Design review of a minibinder against ribosomal protein uS11

The surface that the binder covered on small ribosomal subunit protein uS11 was a set of strands bearing an exposed tryptophan and small hydrophobic side chains, bordered by lysines and arginines. All structures and binding effects described here were computed, and would need testing by experiment.

Target sequence: MARKTNTRKKRVKKNIEAGIAHIRSTFNNTIVTLTDTHGNALSWSSAGALGFRGSRKSTPFAAQMAAEAASKVAMEHGLKTLEVTVKGPGAGREAAIRALQAAGLEVTAIRDVTPVPHNGCRPPKRRRV

Starting binder sequence: SEEELEEERRNYERQRIAAEKDYQEMIEEGDFDEEDRRLFEAMFDYLDNELEIVEEELEELNQ

Here is the predicted structure of the unmutated complex.
Amino acid sequence: MARKTNTRKKRVKKNIEAGIAHIRSTFNNTIVTLTDTHGNALSWSSAGALGFRGSRKSTPFAAQMAAEAASKVAMEHGLKTLEVTVKGPGAGREAAIRALQAAGLEVTAIRDVTPVPHNGCRPPKRRRV
Amino acid sequence: SEEELEEERRNYERQRIAAEKDYQEMIEEGDFDEEDRRLFEAMFDYLDNELEIVEEELEELNQ
């Protein structure tokens, strides 16, 4: 009598080729969440989760490591292209974007959604003409 | 194998704990808005669902 372990049923890959990278940079942490276009998480990592402490959690190196870790998992789901949404003032957001690209993901757009006072940021260019 | 599934379960459990810690730290710091909350909820749903799947697979192996 054959014992069956049907791994195909438990290992259904999502095959999500396009997604969104949410890079949340604070003064105390960098969090990278990769989602599909509907907002369902595919993978995540953070400087805190990787064991960085104190001010090192908001460094470019910590951001690079978090993005690299998250991208490896997301690529197992078939992810190929990303739109990147960045929020926060931290120094690591460019490093995180570069790490996503270095992992082999194509960044198609970058949006900065950091909440700012109305007089602290230039208006969107499309508003005027 | 059962060992691979147990390792997978422990990995998701560690991720769930780390995500909860990051969530609470952001709340305590006051740097937290509705979009942040939705992203953490999506992460929790993902991790909780993956844990449920792994636990079901472990039960099937242990019948």
């Amino acid at each position: 009598m054959a014992r069956k372990t049907n791994t195909r049923k438990k290992r259904v890959k999502k095959n999500i080729e396009a997604g969104i990278a949410h890079i949340r940079s604070t003064f105390n942490n960098t969090i990278v969440t990769l989602t599909d276009t509907h907002g369902n998480a595919l993978s995540w990592s953070s400087a805190g989760a990787l064991g960085f402490r104190g001010s090192r959690k908001s460094t470019p190196f910590a951001a690079q490591m978090a993005a690299e870790a998250a991208s490896k998992v997301a690529m197992e789901h078939g992810l190929k292209t990303l739109e990147v949404t960045v929020k926060g003032p931290g120094a690591g957001r460019e490093a995180a974007i570069r790490a996503l690209q270095a992992a082999g993901l194509e960044v198609t757009a970058i949006r900065d959604v950091t909440p700012v006072p109305h007089n602290g940021c230039r208006p969107p260019k499309r508003r005027r003409v | 194998s059962e060992e691979e599934l147990e390792e997978e379960r422990r990995n998701y459990e560690r991720q769930r704990i780390a995500a909860e810690k990051d969530y609470q730290e952001m709340i305590e710091e006051g740097d937290f808005d509705e979009e942040d909350r939705r992203l953490f909820e999506a992460m929790f749903d993902y991790l909780d669902n993956e844990l449920e799947i792994v636990e079901e697979e472990l039960e099937e192996l242990n019948q």

The binder began as two helices joined by a loop. Its Q15, A18, A19 and M43 surrounded target W44, while its L39, F40 and Y46 lay against target H22, I31 and L42, respectively. Binder D22 hydrogen-bonded to target N29 and S46, and acidic residues in and near the binder's loop paired with target R24 and K87.

Trial 1 changed A to E at position 19, L to N at position 39 and E to D at position 57. For this variant, predicted affinity fell far below that of the start. The original residues had touched target W44, H22 and K10, respectively. The variant could not be placed reliably, so it is only an inference that polar groups were unwelcome beside the two target rings.

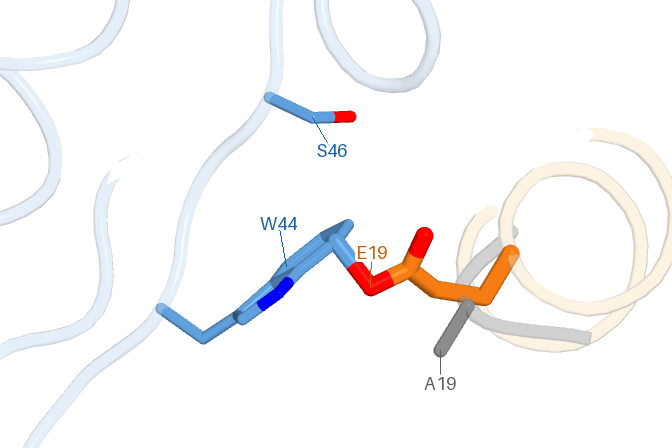
A to E at position 19 is shown near target W44 and S46, with the old side chain gray, the new one orange and target residues blue. Dashes in these pictures mark polar contacts in a single prediction; a bond that most other predictions lack is treated as absent in the text.

In trial 2, D to A at position 22 and D to Y at position 36 made predicted binding much weaker. No dependable pose emerged, but alanine cannot reproduce the side-chain hydrogen bonds of binder D22, and tyrosine lacks the charge that paired binder D36 with target R24 and K87. Either loss may have mattered.

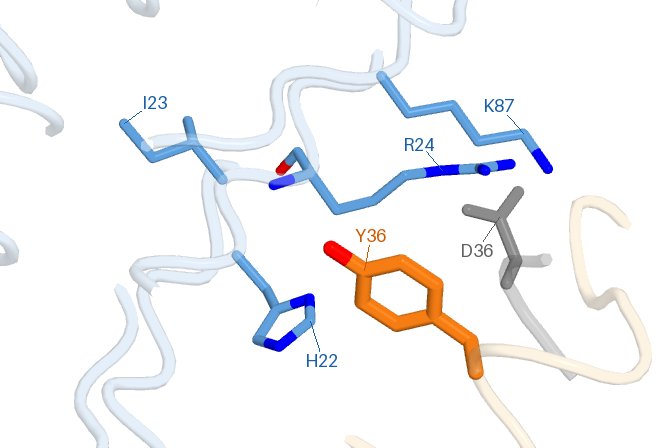
D to Y at position 36 is shown with target H22, I23, R24 and K87.

Trial 3 introduced D to F at position 33 and L to M at position 39, which lowered predicted affinity. Phenylalanine removed the charge that had paired with target K87, and methionine put a more flexible chain where leucine had met target H22. With the new pose uncertain, the cause stayed unresolved.

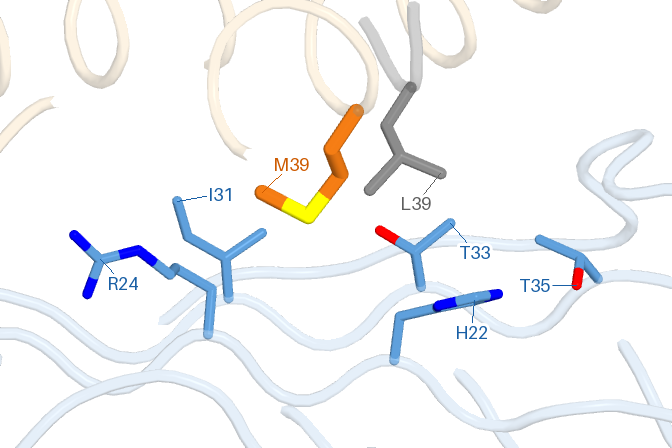
L to M at position 39 is shown with target H22, R24, I31, T33 and T35.

Trial 4 combined D to Y at position 36, E to Q at position 57 and L to E at position 61, and I read it as a predicted loss for binding. Binder E57 had rested on target K10, while binder L61 had no lasting contact. Losing the salt bridges at position 36 or adding a bulky ring there may have hurt, but no trustworthy pose was available to check.

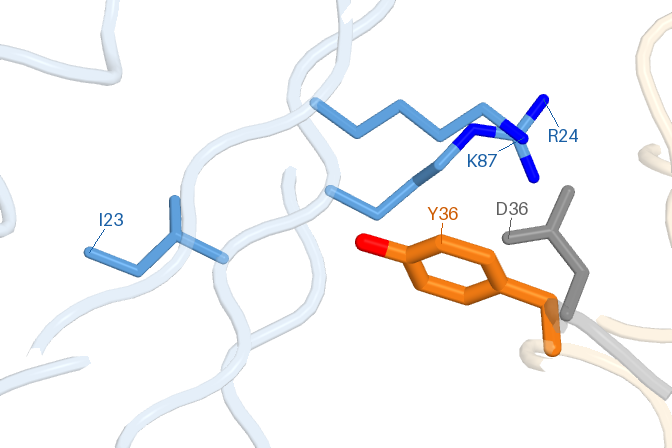
D to Y at position 36 is shown with target I23, R24 and K87.

Trial 5 changed D to E at position 36, M to I at position 43 and Y to W at position 46. Predicted affinity rose, making this the best design so far. The longer binder E36 kept its salt bridges and added packing against target K87, and binder I43 reached target T33 as well as W44. Binder W46 retained the hydrogen bond to the backbone of target L42 and extended over target S43, W44 and V73. Elsewhere, binder D31 let go of target R24, and binder E57 traded target K10 for a salt bridge with R11. Broader packing probably helped, though no single replacement could be credited.

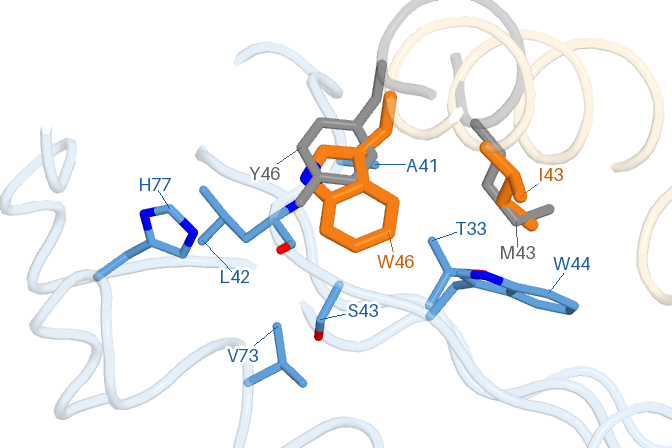
Y to W at position 46 and M to I at position 43 are shown with target T33, A41 to W44, V73 and H77.

In trial 6, E to T at position 36, W to Y at position 46 and N to E at position 49 left predicted binding about the same. Binder T36 only grazed target R24, binder Y46 lost target V73 and the backbone hydrogen bond, and position 49 stayed unengaged. The contacts did not explain why these losses cost so little, although tyrosine still covered target A41 to W44. The replacements were not kept.

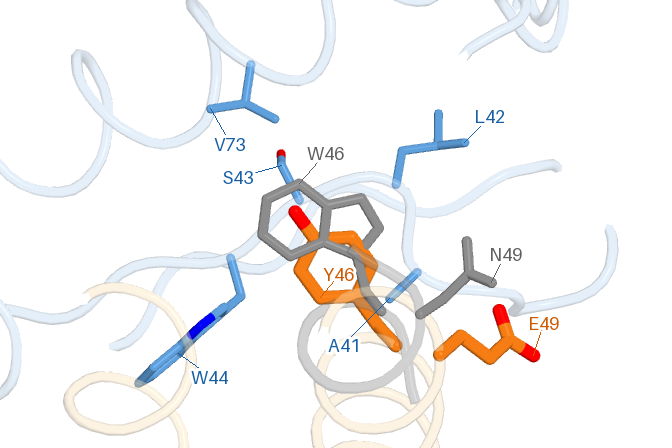
W to Y at position 46 and N to E at position 49 are shown with target A41 to W44 and V73.

Trial 7 introduced E to G at position 56 and E to D at position 60, which raised predicted affinity, and both were carried forward. Binder E56 had only brushed target K9, and neither new residue held a steady contact, so the interface offered no clear explanation.

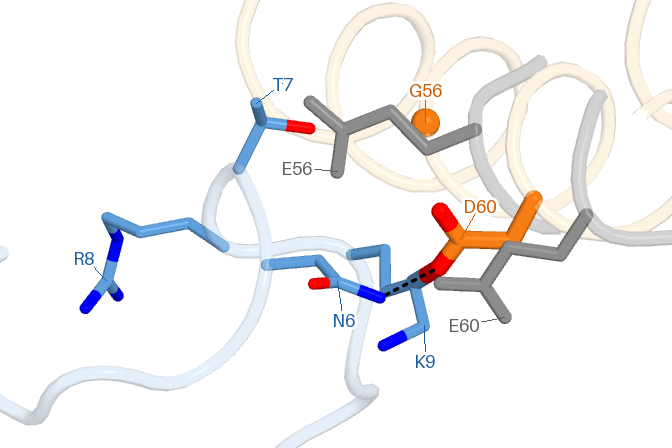
E to G at position 56 and E to D at position 60 are shown with target N6, T7, R8 and K9.

Trial 8 combined E to L at position 29, D to N at position 33 and A to F at position 42, for a large predicted loss. Position 29 gave up its hydrogen bond to target N28, and position 33 its salt bridge to target K87. Binder F42 settled against target G39 and N40, but that packing apparently could not make up for the polar contacts.

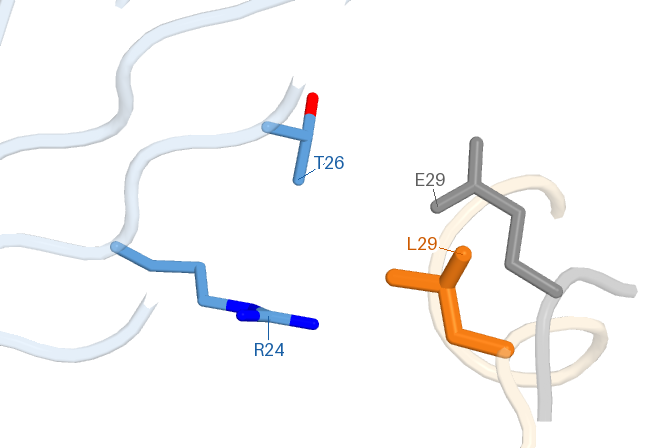
E to L at position 29 is shown near target R24 and T26, with the old binder laid onto the new pose.

Trial 9 changed D to P at position 22, E to K at position 35 and E to D at position 59. Predicted affinity fell far below that of the best design so far. Binder P22 touched target I31 but lost the hydrogen bonds to N29 and S46, and proline may also have distorted the helix. Binder K35 reversed a charge that had paired with target R24 and K87, while binder D59 hardly reached target R8.

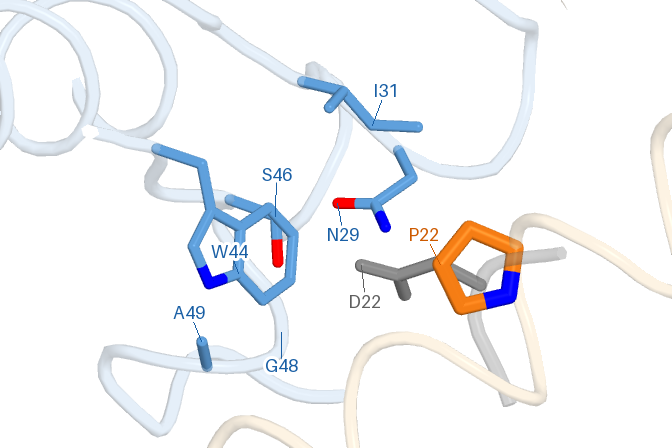
D to P at position 22 is shown with target N29, I31, W44, S46, G48 and A49.

In trial 10, F to L at position 32, D to T at position 33 and L to K at position 39 made modelled binding much weaker. Position 32 stayed off the target, but binder T33 lost the salt bridge to target K87. Binder K39 gave up most of leucine's packing against target H22 and R24, perhaps because the arginine repelled it.

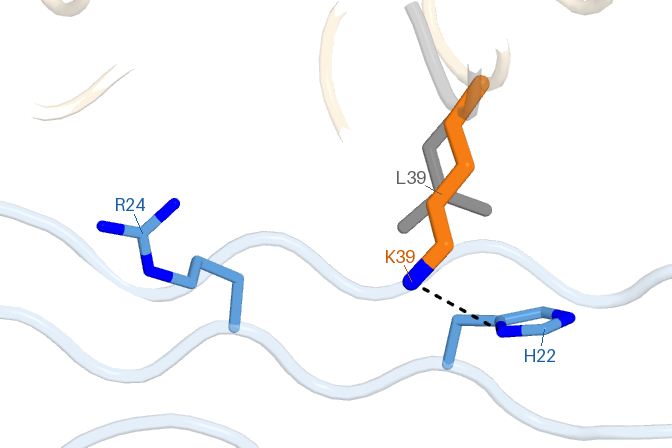
L to K at position 39 is shown with target H22 and R24.

Trial 11 introduced Q to T at position 15 and I to Q at position 53, which sharply lowered predicted affinity. The shorter binder T15 touched target W44 without hydrogen-bonding to it, and binder Q53 left target K9 and K10 for R8. Binder W46 and L47 also lost contacts, suggesting that the disturbance spread along the interface.

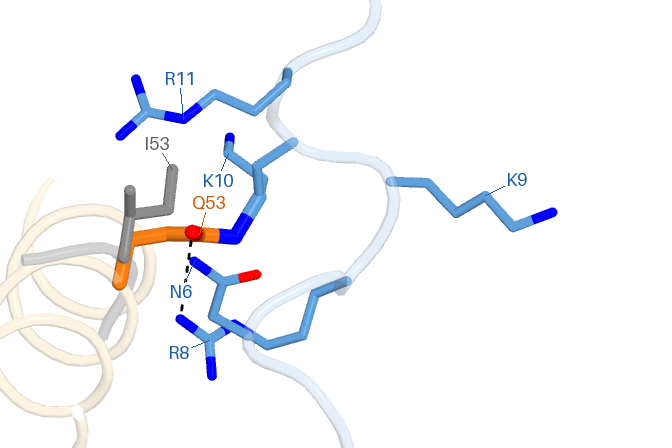
I to Q at position 53 is shown with target N6, R8, K9, K10 and R11.

Trial 12 paired E to N at position 36 with L to G at position 39, and I count it as a predicted loss. Binder N36 held target R24 and K87 through hydrogen bonds in place of salt bridges, while binder G39 lost leucine's packing entirely. Since a neutral residue at position 36 had been tolerated in trial 6, glycine seemed the likelier cause.

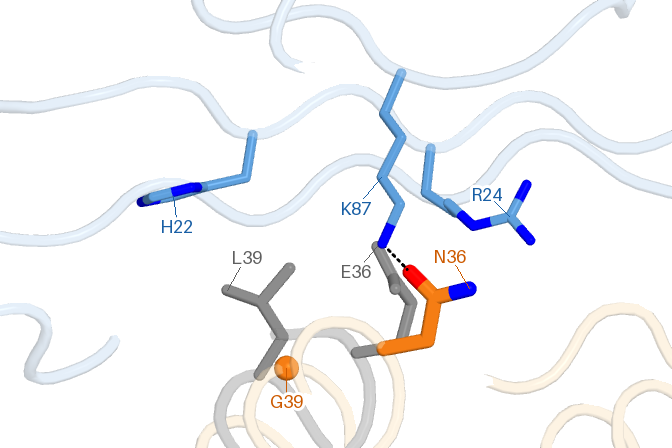
E to N at position 36 and L to G at position 39 are shown with target H22, R24 and K87.

Trial 13 changed L to E at position 39, W to V at position 46 and E to T at position 52. For this variant, computed affinity fell. Binder E39 gained a hydrogen bond to target H22 and a salt bridge to R24, and position 52 remained marginal. Binder V46, however, reached only target A41, so losing the broad aromatic surface plausibly outweighed those gains.

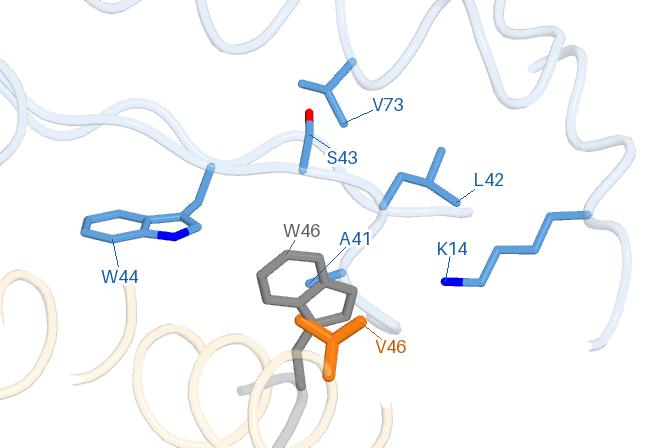
W to V at position 46 is shown with target K14, A41 to W44 and V73.

In trial 14, E to A at position 4, K to E at position 21 and L to A at position 61 made predicted binding stronger, giving a new best design so far. None had a steady target contact before or after. Swapping lysine for glutamate might have suited the basic target, but direct contacts did not account for the gain.

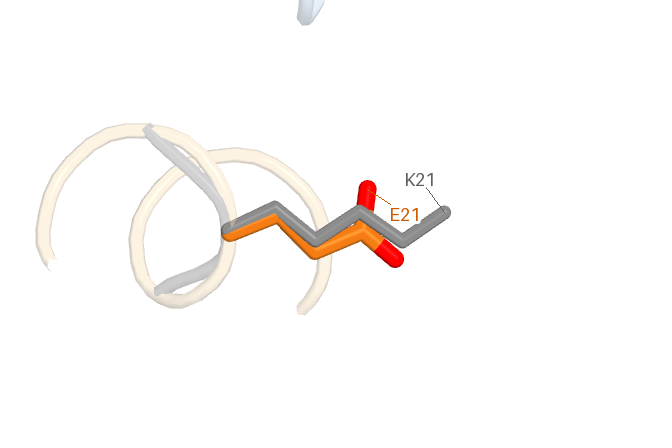
K to E at position 21 is shown, with no target residue close enough to draw.

Trial 15 introduced E to L at position 2, E to A at position 7 and L to I at position 58, which kept predicted affinity roughly level. Neither the old nor the new residues engaged the target, consistent with that result, and the replacements were dropped.

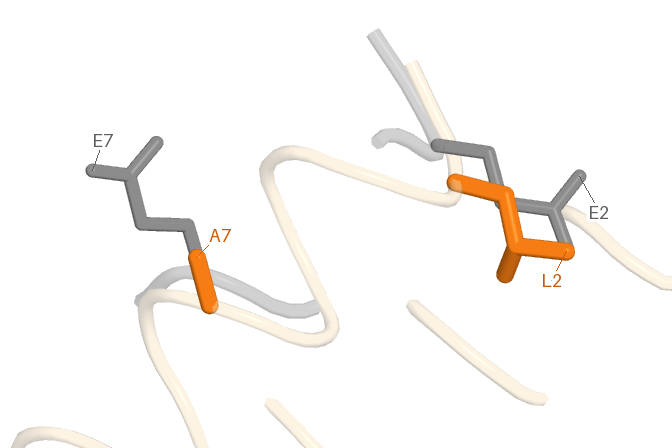
E to L at position 2 and E to A at position 7 are shown, with no target residue close enough to draw.

Trial 16 combined A to M at position 18, D to P at position 22 and E to R at position 59, and amounted to a large predicted loss. Binder M18 still met target A49, but binder P22 again forfeited the hydrogen bonds, and binder R59 lost the salt bridge that E59 had by then formed with target R8. As in trial 9, proline came with a charge reversal, so their effects could not be separated.

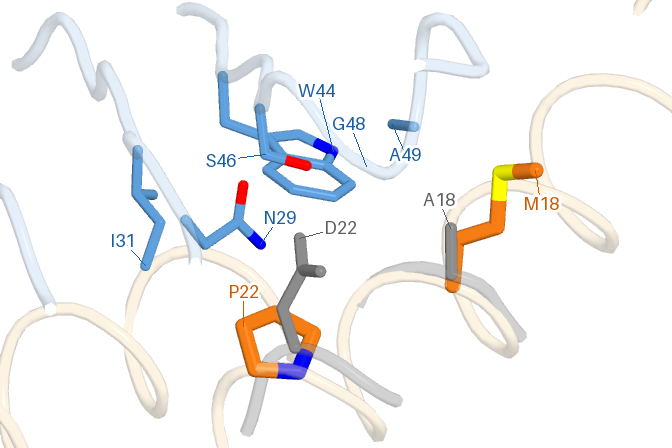
D to P at position 22 and A to M at position 18 are shown with target N29, I31, W44, S46, G48 and A49.

The best design overall came from trial 14 and was predicted to bind far better than the start. It carried A4, E21, E36, I43, W46, G56, D60 and A61, accumulated from trials 5, 7 and 14.

Final binder sequence: SEEALEEERRNYERQRIAAEEDYQEMIEEGDFDEEERRLFEAIFDWLDNELEIVEGELEDANQ

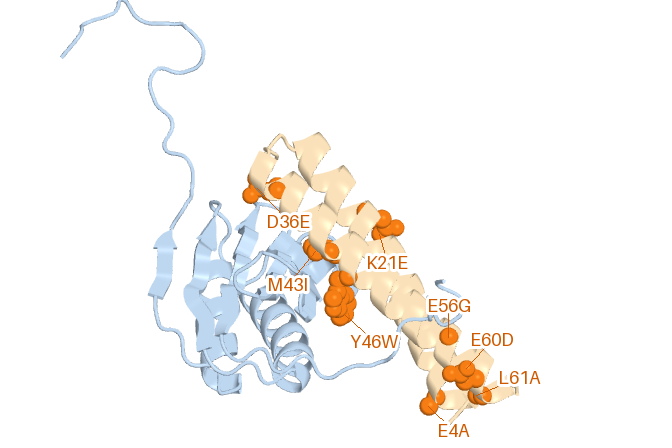
The final complex is shown with the target pale blue, the binder pale orange and side chains that differ from the start as orange spheres.

The predictions favored a binder that enclosed target W44, using a hydrogen-bonding Q15, a small A19, hydrophobic I43 and L47, and an aromatic residue at position 46, tryptophan in the best design. They also favored aliphatic side chains at binder position 39, against target H22, and position 53, along target K9 to R11. Around this packing they favored acidic binder residues: D22 for target N29 and S46, E29 for target N28, and D33, E35 and E36 for the target's R24 and K87 patch, although the charge at position 36 appeared dispensable. Acids near the binder's C terminus paired with target R8 and R11. Because replacements always came in groups, the warnings are inferences: avoid alanine or proline at position 22, an uncharged residue at 33, tyrosine at 36, glycine or polar residues at 39, a small side chain at 46, and positive charges facing the target's basic border.